The target is R1.BtsI from Bacillota, possibly a single domain of it.

Target sequence: MKITEGIVHVAMRHFLKSNGWKLIAGQYPGGSDDELTALNIVDPVVARDNSPDPRRHSLGKIVPDLIAYKNDDLLVIEAKPKYSQDDRDKLLYLLSERKHDFYAALEKFATERNHPELLPVSKLNIIPGLAFSASENKFKKDPGFVYIRVSGIFEAFMEGYDWG

Starting minibinder sequence: MLNKEEAEELFKSYDKEIDKFDEEFEKASKKYPGSELSKEVKKQYDKLYEAFAYAYYKFYFKPPDGGYEEVIKEFEEFLKKFKEFMKELKK

A model of the two together, with the target as the first chain:
């Protein structure tokens, strides 16, 4: 089976839910209606910018593909058909340079969407993750990342997790 | 009326059937490498994989008001047209 972006999204959600993770936030590719609500992390300075250039607004806005919760671990996952260095760099940027913005957005989201298990957000162990095809054998693993490897809708496994 | 467990088993059967089509595609691609026909067949397989992923997404995460039967009917109609396309190619 060819591993498309849609296959990766469905497979990672199925895998995580089947393994006891609560799906908190997400977005399905293509802008379709989604059961989950997206978590929008915006830069307050960029959000006040009245520029008509949508690229300036996009640069200040980060929307993770999936956020999942289990036992105070919080996965923040980007999904692609193949390993994406850009997604890896985006997650590192989010959790280092934009960490304050992430926590602020997550706290607001948890309050508004009634997720009290996430509060206080300072308790959470935030774990960046990448989901992509299991056939991608050559990529550099980063310490602290988890990887959801997908071979089909019902065939996925997770690497790098279980440091509890 | 299909319950969730019966519908899940149908999607598992579709997954196995699609795996068999992948084997057929690999054989055909070796026989006619680089042809315009091979490119069109690959395009139809890409559409099949996306249609399957979207059908399972609707079933599992966002079922329509028509329930599981509506999702399955839509996908089976797509699958039927795909099979007809593949059958005409073998003539």
């Amino acid at each position: 089976m060819k591993i498309t972006e849609g296959i990766v999204h469905v497979a990672m959600r199925h895998f995580l839910k089947s393994n006891g993770w609560k799906l908190i936030a997400g977005q399905y590719p293509g802008g379709s209606d989604d059961e989950l609500t997206a978590l929008n992390i915006v830069d307050p300075v960029v959000a006040r910018d009245n520029s008509p250039d949508p690229r300036r607004h996009s640069l200040g806005k980060i929307v993770p593909d999936l956020i999942a919760y289990k036992n105070d671990d919080l996965l923040v996952i980007e999904a692609k058909p193949k390993y994406s260095q850009d997604d890896r760099d985006k997650l590192l940027y989010l959790l280092s340079e934009r960490k304050h913005d992430f926590y602020a957005a997550l706290e607001k989201f948890a309050t508004e969407r009634n997720h009290p298990e996430l509060l206080p957000v300072s308790k959470l162990n935030i774990i960046p993750g990448l989901a992509f095809s299991a056939s991608e054998n050559k990529f550099k693993k980063d310490p602290g990342f988890v990887y959801i490897r997908v071979s089909g809708i019902f065939e996925a496994f997770m690497e790098g997790y279980d440091w509890g | 009326m299909l319950n969730k467990e019966e519908a899940e088993e149908l999607f598992k059967s579709y997954d196995k059937e699609i795996d068999k089509f992948d084997e057929e595609f690999e054989k055909a691609s070796k026989k006619y490498p680089g042809s315009e026909l091979s490119k069109e067949v690959k395009k139809q397989y890409d559409k099949l994989y996306e249609a399957f992923a979207y059908a399972y997404y609707k079933f599992y995460f966002k079922p329509p008001d028509g329930g599981y039967e509506e999702v399955i009917k839509e996908f089976e109609e797509f699958l039927k047209k795909f099979k007809e396309f593949m059958k005409e190619l073998k003539k």

Every structure and outcome here is a computed prediction, with no experimental confirmation.

## Candidate 1: positions 50 and 56

The binder takes two swaps in its second helix, E to Q at position 50 and Y to L at position 56. E50 hydrogen-bonds to target T4, while Y56 lies against target V10, I153 and F154 and hydrogen-bonds to H14.

This form is predicted to grip the target less tightly, so the starting sequence remains the working design. No reliable bound arrangement emerges. Leucine may cover the hydrophobic patch less well than a ring, but either swap could be responsible.

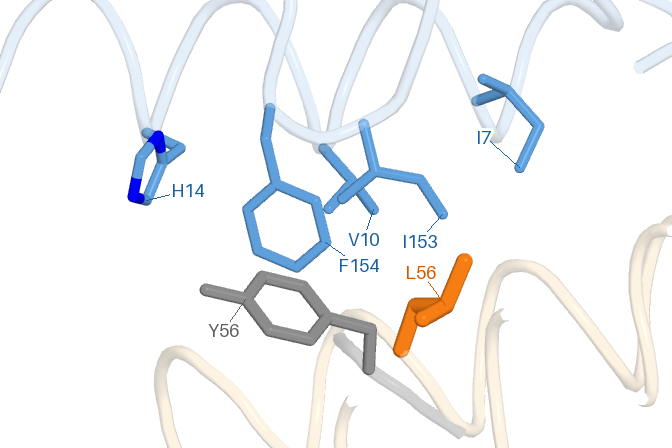
Y to L at binder position 56, with the old side chain in gray, the new one in orange, and target I7, V10, H14, I153 and F154 in blue. Only one of the repeated predictions is pictured each time, with dashes for its possible hydrogen bonds; the discussion ignores those that don't recur across predictions.

## Candidate 2: position 57

The swap is Y to R at position 57, in the second helix. The tyrosine rests on target Y28 and D34, hydrogen-bonding to D34 and the backbone of D33.

Once arginine is in the sequence, predicted affinity is lower, and the swap is dropped. The binder's placement is uncertain. Arginine looks like a natural partner for an acidic loop, but its charge apparently cannot replace the fit of tyrosine's ring and hydroxyl.

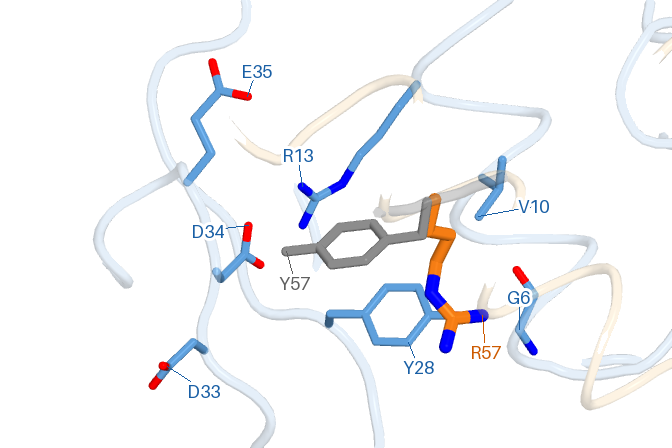
Y to R at binder position 57, overlaid on the working design's pose, with target R13, Y28, D33 and D34.

## Candidate 3: positions 12 and 53

K to L at position 12 comes with A to N at position 53. K12, in the first helix, touches target F154; A53, in the second, sits against target G6 and I7.

Bearing both swaps, the binder is expected to bind less strongly, and neither is kept. There is no dependable complex to inspect. An alanine facing a glycine lets helices approach closely, so asparagine may crowd that spot, though its effect is not isolated.

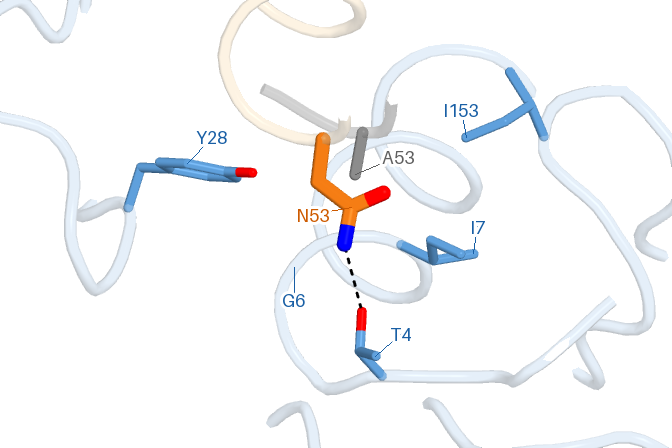
A to N at binder position 53, with target G6, I7 and I153.

## Candidate 4: position 56

Y to F at position 56 removes a hydroxyl. The tyrosine hydrogen-bonds to target H14 and contacts V10, I153 and F154.

The phenylalanine form is predicted to grip about as tightly, and the working design keeps tyrosine. F56 retains the same hydrophobic neighbours and touches target H14 without the hydrogen bond. In this setting, the ring seems to do most of the work.

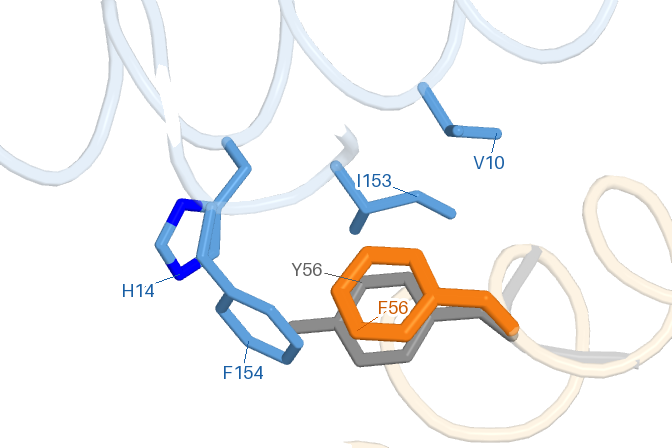
Y to F at binder position 56, with target V10, H14, I153 and F154.

## Candidate 5: positions 11 and 57

This candidate pairs F to L at position 11 with Y to V at position 57. F11, in the first helix, only grazes target F154, whereas Y57 engages target Y28, D33 and D34.

With these swaps in place, computed affinity is lower, and both are discarded. The binder cannot be placed with confidence. Valine is the likelier cause, being short, unable to hydrogen-bond through its side chain and poorly suited to helices, but position 11 may contribute.

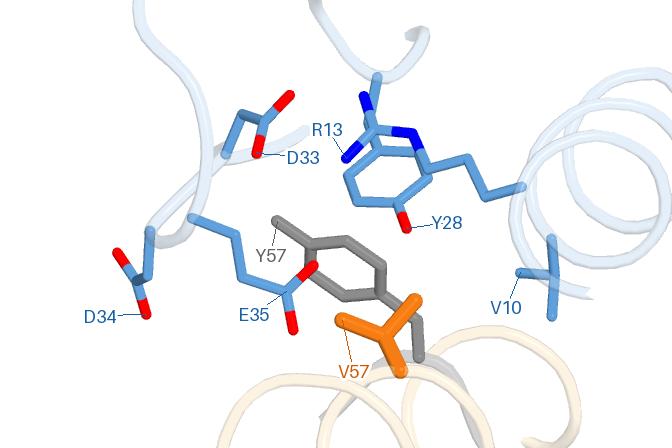
Y to V at binder position 57, with target Y28, D33 and D34.

## Candidate 6: position 15

The swap is D to Y at position 15, where the first helix presents an aspartate to target F154.

Bearing tyrosine, the binder is predicted to bind more strongly, and this becomes the working design. Y15 reaches target M1 and I153 as well as F154, and binder E50 gains a hydrogen bond to the backbone of target G6. A broad ring probably suits these hydrophobic neighbours better than a small charged group that prefers water.

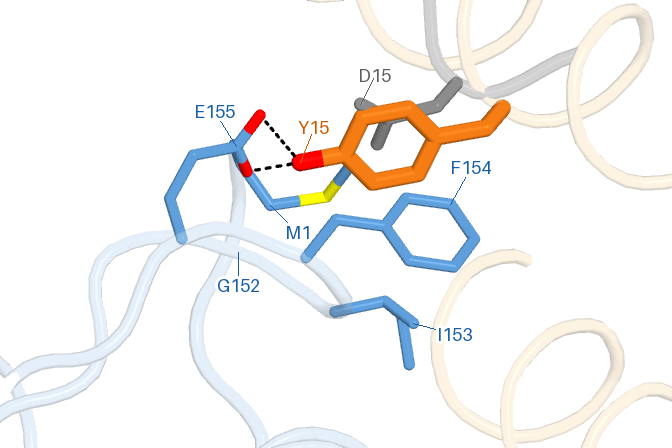
D to Y at binder position 15, with target M1, I153 and F154.

## Candidate 7: positions 50 and 62

E to N at position 50 accompanies K to M at position 62. E50 hydrogen-bonds to target T4 and the G6 backbone. K62, in the loop after the second helix, forms a salt bridge with target D33.

This form grips more tightly in the prediction, and both swaps are carried forward. N50 preserves the hydrogen bonds with a shorter, neutral side chain, while M62 lies along target D33 and E35. Elsewhere, binder D19 meets target M1, and binder Y54 gains contact with target S32 and a hydrogen bond to the D33 backbone. The binder may be settling closer, although neither swap can take the credit alone.

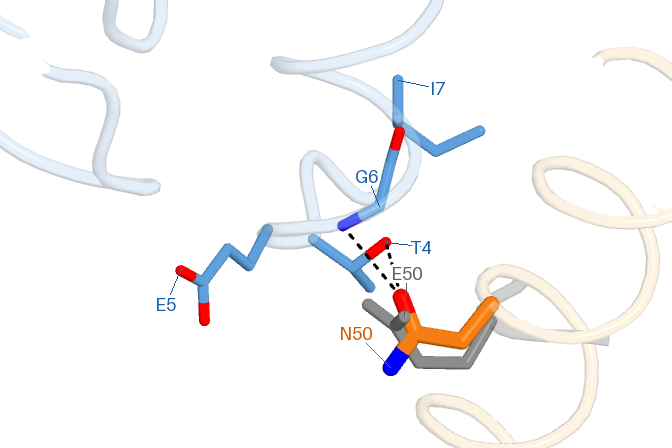
E to N at binder position 50, with target T4, E5, G6 and I7.

## Candidate 8: position 57

Y to R at position 57 returns on the updated working design. Y57 now contacts target V10, R13, Y28 and D34, with hydrogen bonds to R13, D34 and the E35 backbone.

Once arginine is present, predicted affinity is far lower, so tyrosine stays. No trustworthy binding geometry appears. Besides removing the ring, the swap would put a positive charge near target R13, which may repel it.

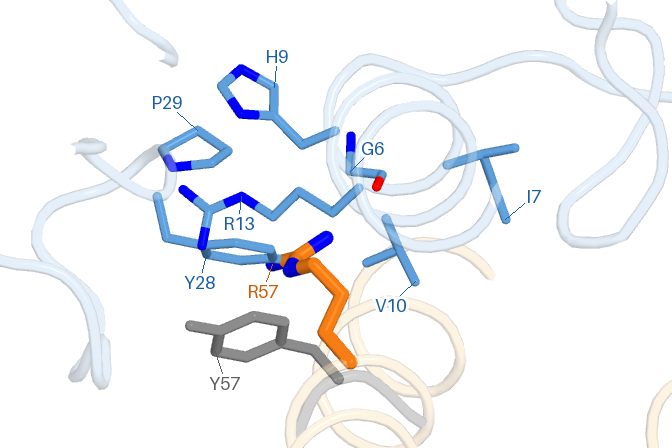
Y to R at binder position 57, overlaid on the working design's pose, with target V10, R13 and Y28.

## Candidate 9: position 53

A to Q at position 53 replaces the methyl group tucked against target G6 and I7.

Carrying glutamine, the binder is expected to bind far less strongly, and alanine is retained. The complex is too uncertain to read contacts from. Still, this single swap supports the idea raised by asparagine: there is probably little room between the helices here.

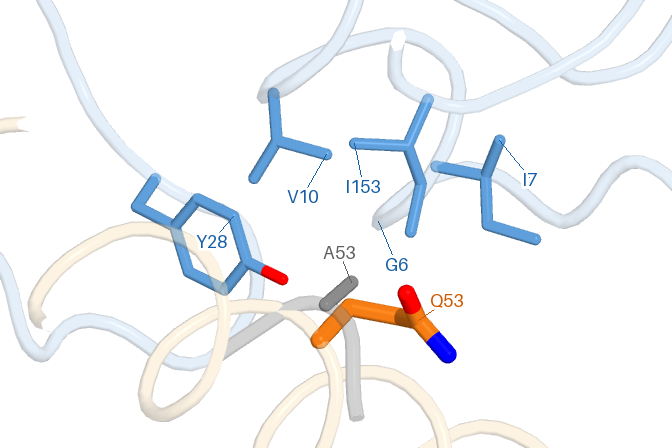
A to Q at binder position 53, with target G6, I7 and V10.

## Candidate 10: position 54

Next is Y to E at position 54, in the second helix. Y54 leans on target Y28 and S32, with backbone-involving hydrogen bonds to Y28 and D33.

The glutamate form is predicted to grip far less tightly and is set aside. It finds no convincing position on the target. Likely reasons are the loss of aromatic packing and a new negative charge beside the target's acidic D33, D34 and E35.

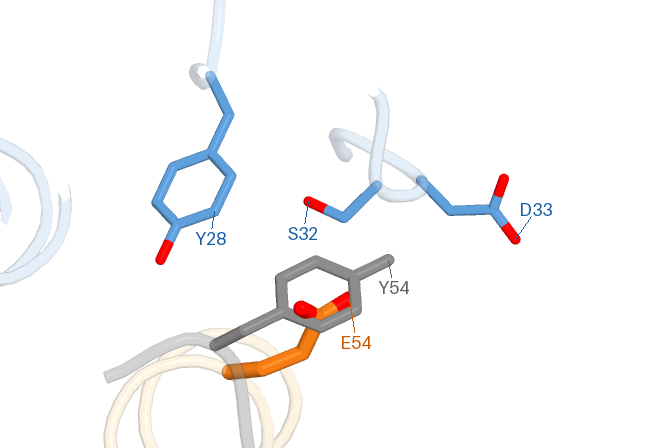
Y to E at binder position 54, with target Y28, S32 and D33.

## Candidate 11: position 15

The swap is Y to N at position 15. The tyrosine covers target M1, G152, I153 and F154 and hydrogen-bonds to the I153 backbone.

With asparagine in the sequence, modelled affinity is lower, and the working design stands. N15 only brushes target M1. Binder K12 loses target F154, and binder D19 and D22 lose interactions with target M1, although the second helix gains hydrogen bonds. The ring seems to help hold this design's first helix against the target.

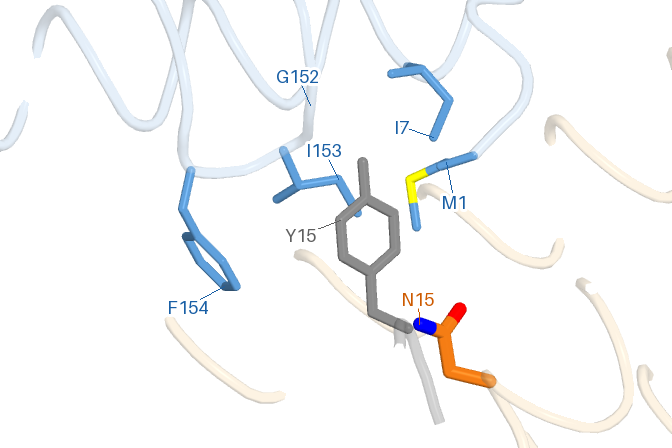
Y to N at binder position 15, with target M1, G152, I153 and F154.

## Candidate 12: positions 49 and 50

Neighbours in the second helix change together, Y to E at position 49 and N to T at position 50. Y49 spans target M1, K2, T4 and I7, while N50 hydrogen-bonds to target T4 and the G6 backbone.

Bearing this pair, the binder is predicted to bind far less strongly, and neither swap survives. Without a reliable structure, the cause stays open. Glutamate may sacrifice hydrophobic contact, and threonine may fail to reproduce asparagine's hydrogen bonds.

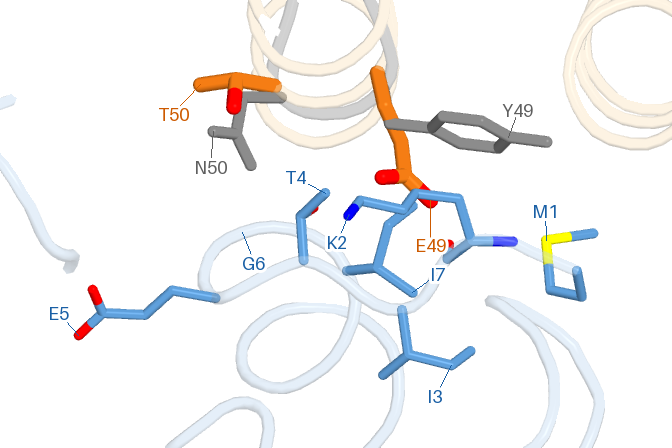
Y to E at binder position 49 and N to T at position 50, overlaid on the working design's pose, with target M1, K2, T4, G6 and I7.

## Candidate 13: positions 12 and 57

K to W at position 12 joins Y to L at position 57. K12 touches target F154, and Y57 sits among target V10, R13, Y28 and D34.

This form is expected to grip far less tightly and is not adopted. How it would sit on the target is unclear. Tryptophan's bulk could contribute, but leucine, like arginine and valine, lacks the combination of ring and hydroxyl that position 57 appears to favor.

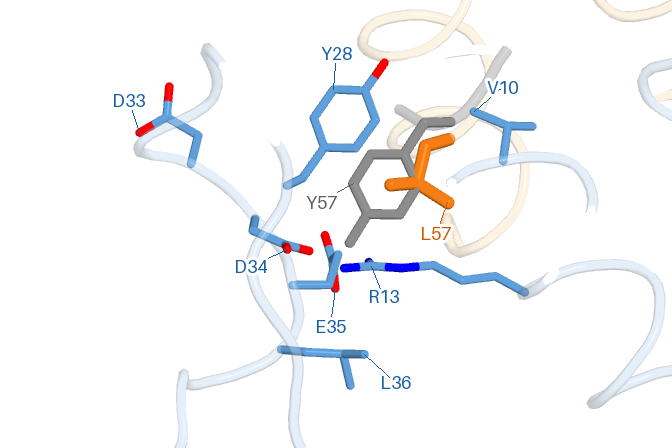
Y to L at binder position 57, with target V10, R13, Y28 and D34.

## Candidate 14: positions 49 and 84

The swaps are Y to L at position 49 and E to K at position 84. Y49 contacts target M1, K2, T4 and I7; E84, in the third helix, has no consistent target partner.

Once both are in, predicted affinity is lower, and the working design is unchanged. L49 keeps target M1, K2 and T4 but misses I7, and K84 makes no lasting contact. Binder Y15 and N50 lose hydrogen bonds to the target backbone, despite gains elsewhere. Leucine's shorter reach is a plausible cause, though an indirect effect of the charge reversal remains possible.

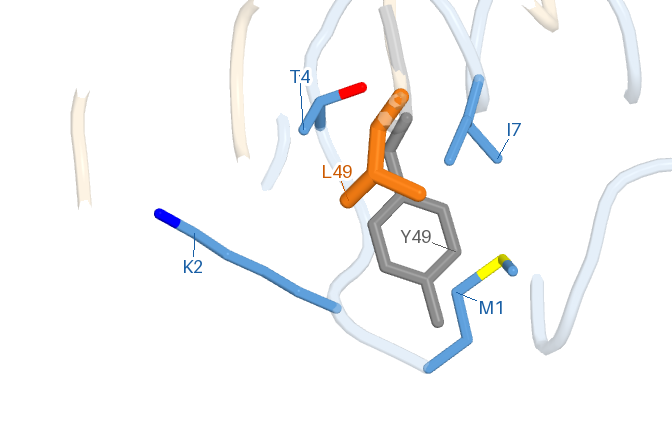
Y to L at binder position 49, with target M1, K2, T4 and I7.

## Candidate 15: positions 56 and 91

Y to F at position 56 now comes with K to Q at position 91. Y56 rests against target V10, H14, I153 and F154, while K91, at the binder's end, has no stable target contact.

With these swaps, the binder is computed to bind far less strongly, and both are dropped. F56 keeps only target I153 and F154, and Q91 stays unengaged. Binder Y15 and D19 also lose interactions. The hydroxyl may matter more here than in candidate 4, but the second swap prevents a firm conclusion.

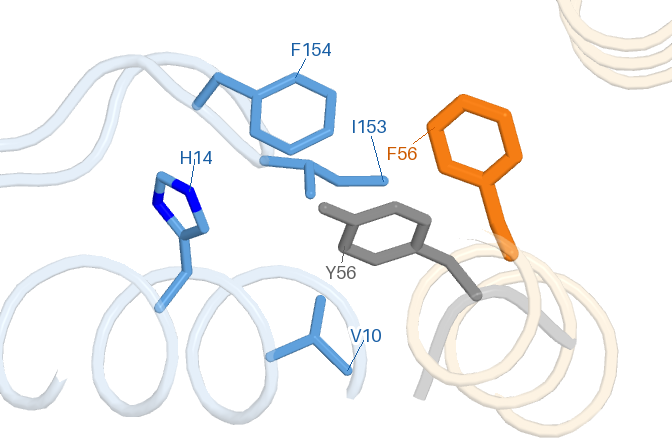
Y to F at binder position 56, with target V10, H14, I153 and F154.

## Candidate 16: positions 15 and 22

The first helix takes Y to M at position 15 and D to Y at position 22. Y15 contacts target M1 and G152 through F154, hydrogen-bonding to the I153 backbone. D22 touches target M1 and hydrogen-bonds to its backbone.

This form is predicted to grip far more tightly and becomes the working design. M15 only skims target M1 and I153, while Y22 lies against target K2 and hydrogen-bonds to it. Contacts shift elsewhere too: binder N50 gains a backbone hydrogen bond with target Y28, binder A53 trades target G6 for I153, and binder K12 leaves target F154. A new anchor at position 22 may make the ring at 15 dispensable and let the binder reseat, but the swaps are not tested separately.

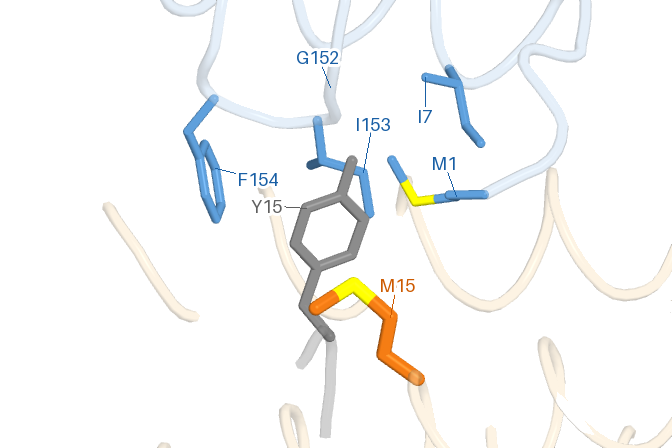
Y to M at binder position 15, with target M1, I153 and F154.

## Candidate 17: positions 45 and 56

Y to A at position 45 is combined with Y to F at position 56. Y45, in the second helix, has no persistent target contact, and Y56 now touches only target F154.

Once these swaps are in the sequence, expected affinity is far lower, and neither is kept. A45 grazes target K2, and F56 reaches target V10, H14, I153 and F154, so the local contacts do not explain the drop. Binder N50 and A53 lose their newly gained interactions, suggesting that one or both swaps undo the reseating.

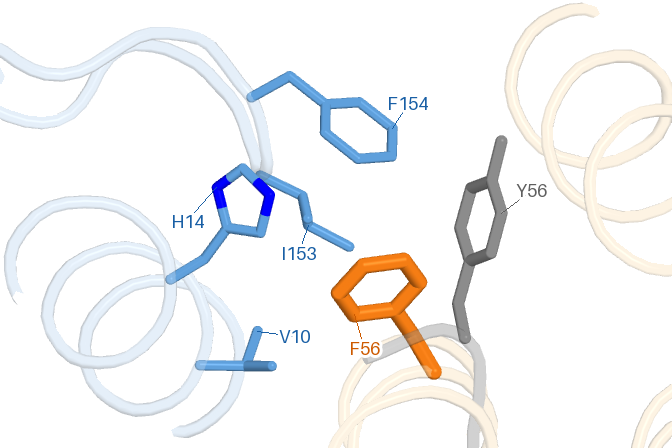
Y to F at binder position 56, with target V10, H14, I153 and F154.

## The final design and what the target favors

The best design is candidate 16, predicted with a confident interface to bind far more strongly than the start. It carries D to M at position 15, D to Y at position 22, E to N at position 50 and K to M at position 62.

Final sequence: MLNKEEAEELFKSYMKEIDKFYEEFEKASKKYPGSELSKEVKKQYDKLYNAFAYAYYKFYFMPPDGGYEEVIKEFEEFLKKFKEFMKELKK

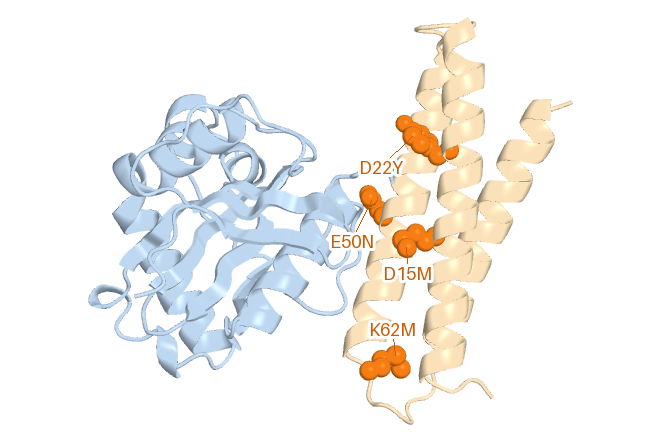
The final complex, with the target in pale blue, the binder in pale orange, and side chains that differ from the start as orange spheres.

The predictions favor an interface carried by the binder's second helix, with a small residue surrounded by aromatic ones. Single swaps support alanine at 53, against target I7, V10 and I153; tyrosine at 54, beside target Y28 and the acidic loop; and tyrosine at 57, between that loop and the target helix bearing R13. Paired swaps suggest tyrosine at 49, reaching target I7, and asparagine at 50, hydrogen-bonding to target T4 and G6. Tyrosine is also the safer choice at 56, since phenylalanine is neutral only in the starting design.

At the edges, the predictions favor Y22 against target K2, together with M15, and M62 together with N50. Without Y22, position 15 does better with tyrosine than with a small polar residue. Binder D46 and K58 form salt bridges with target K2 and D34, respectively, though their importance is untested.

The changes to avoid, on these predictions, are a larger polar side chain at 53, an acid at 54 and probably 49, and arginine or, less certainly, an aliphatic residue at 57.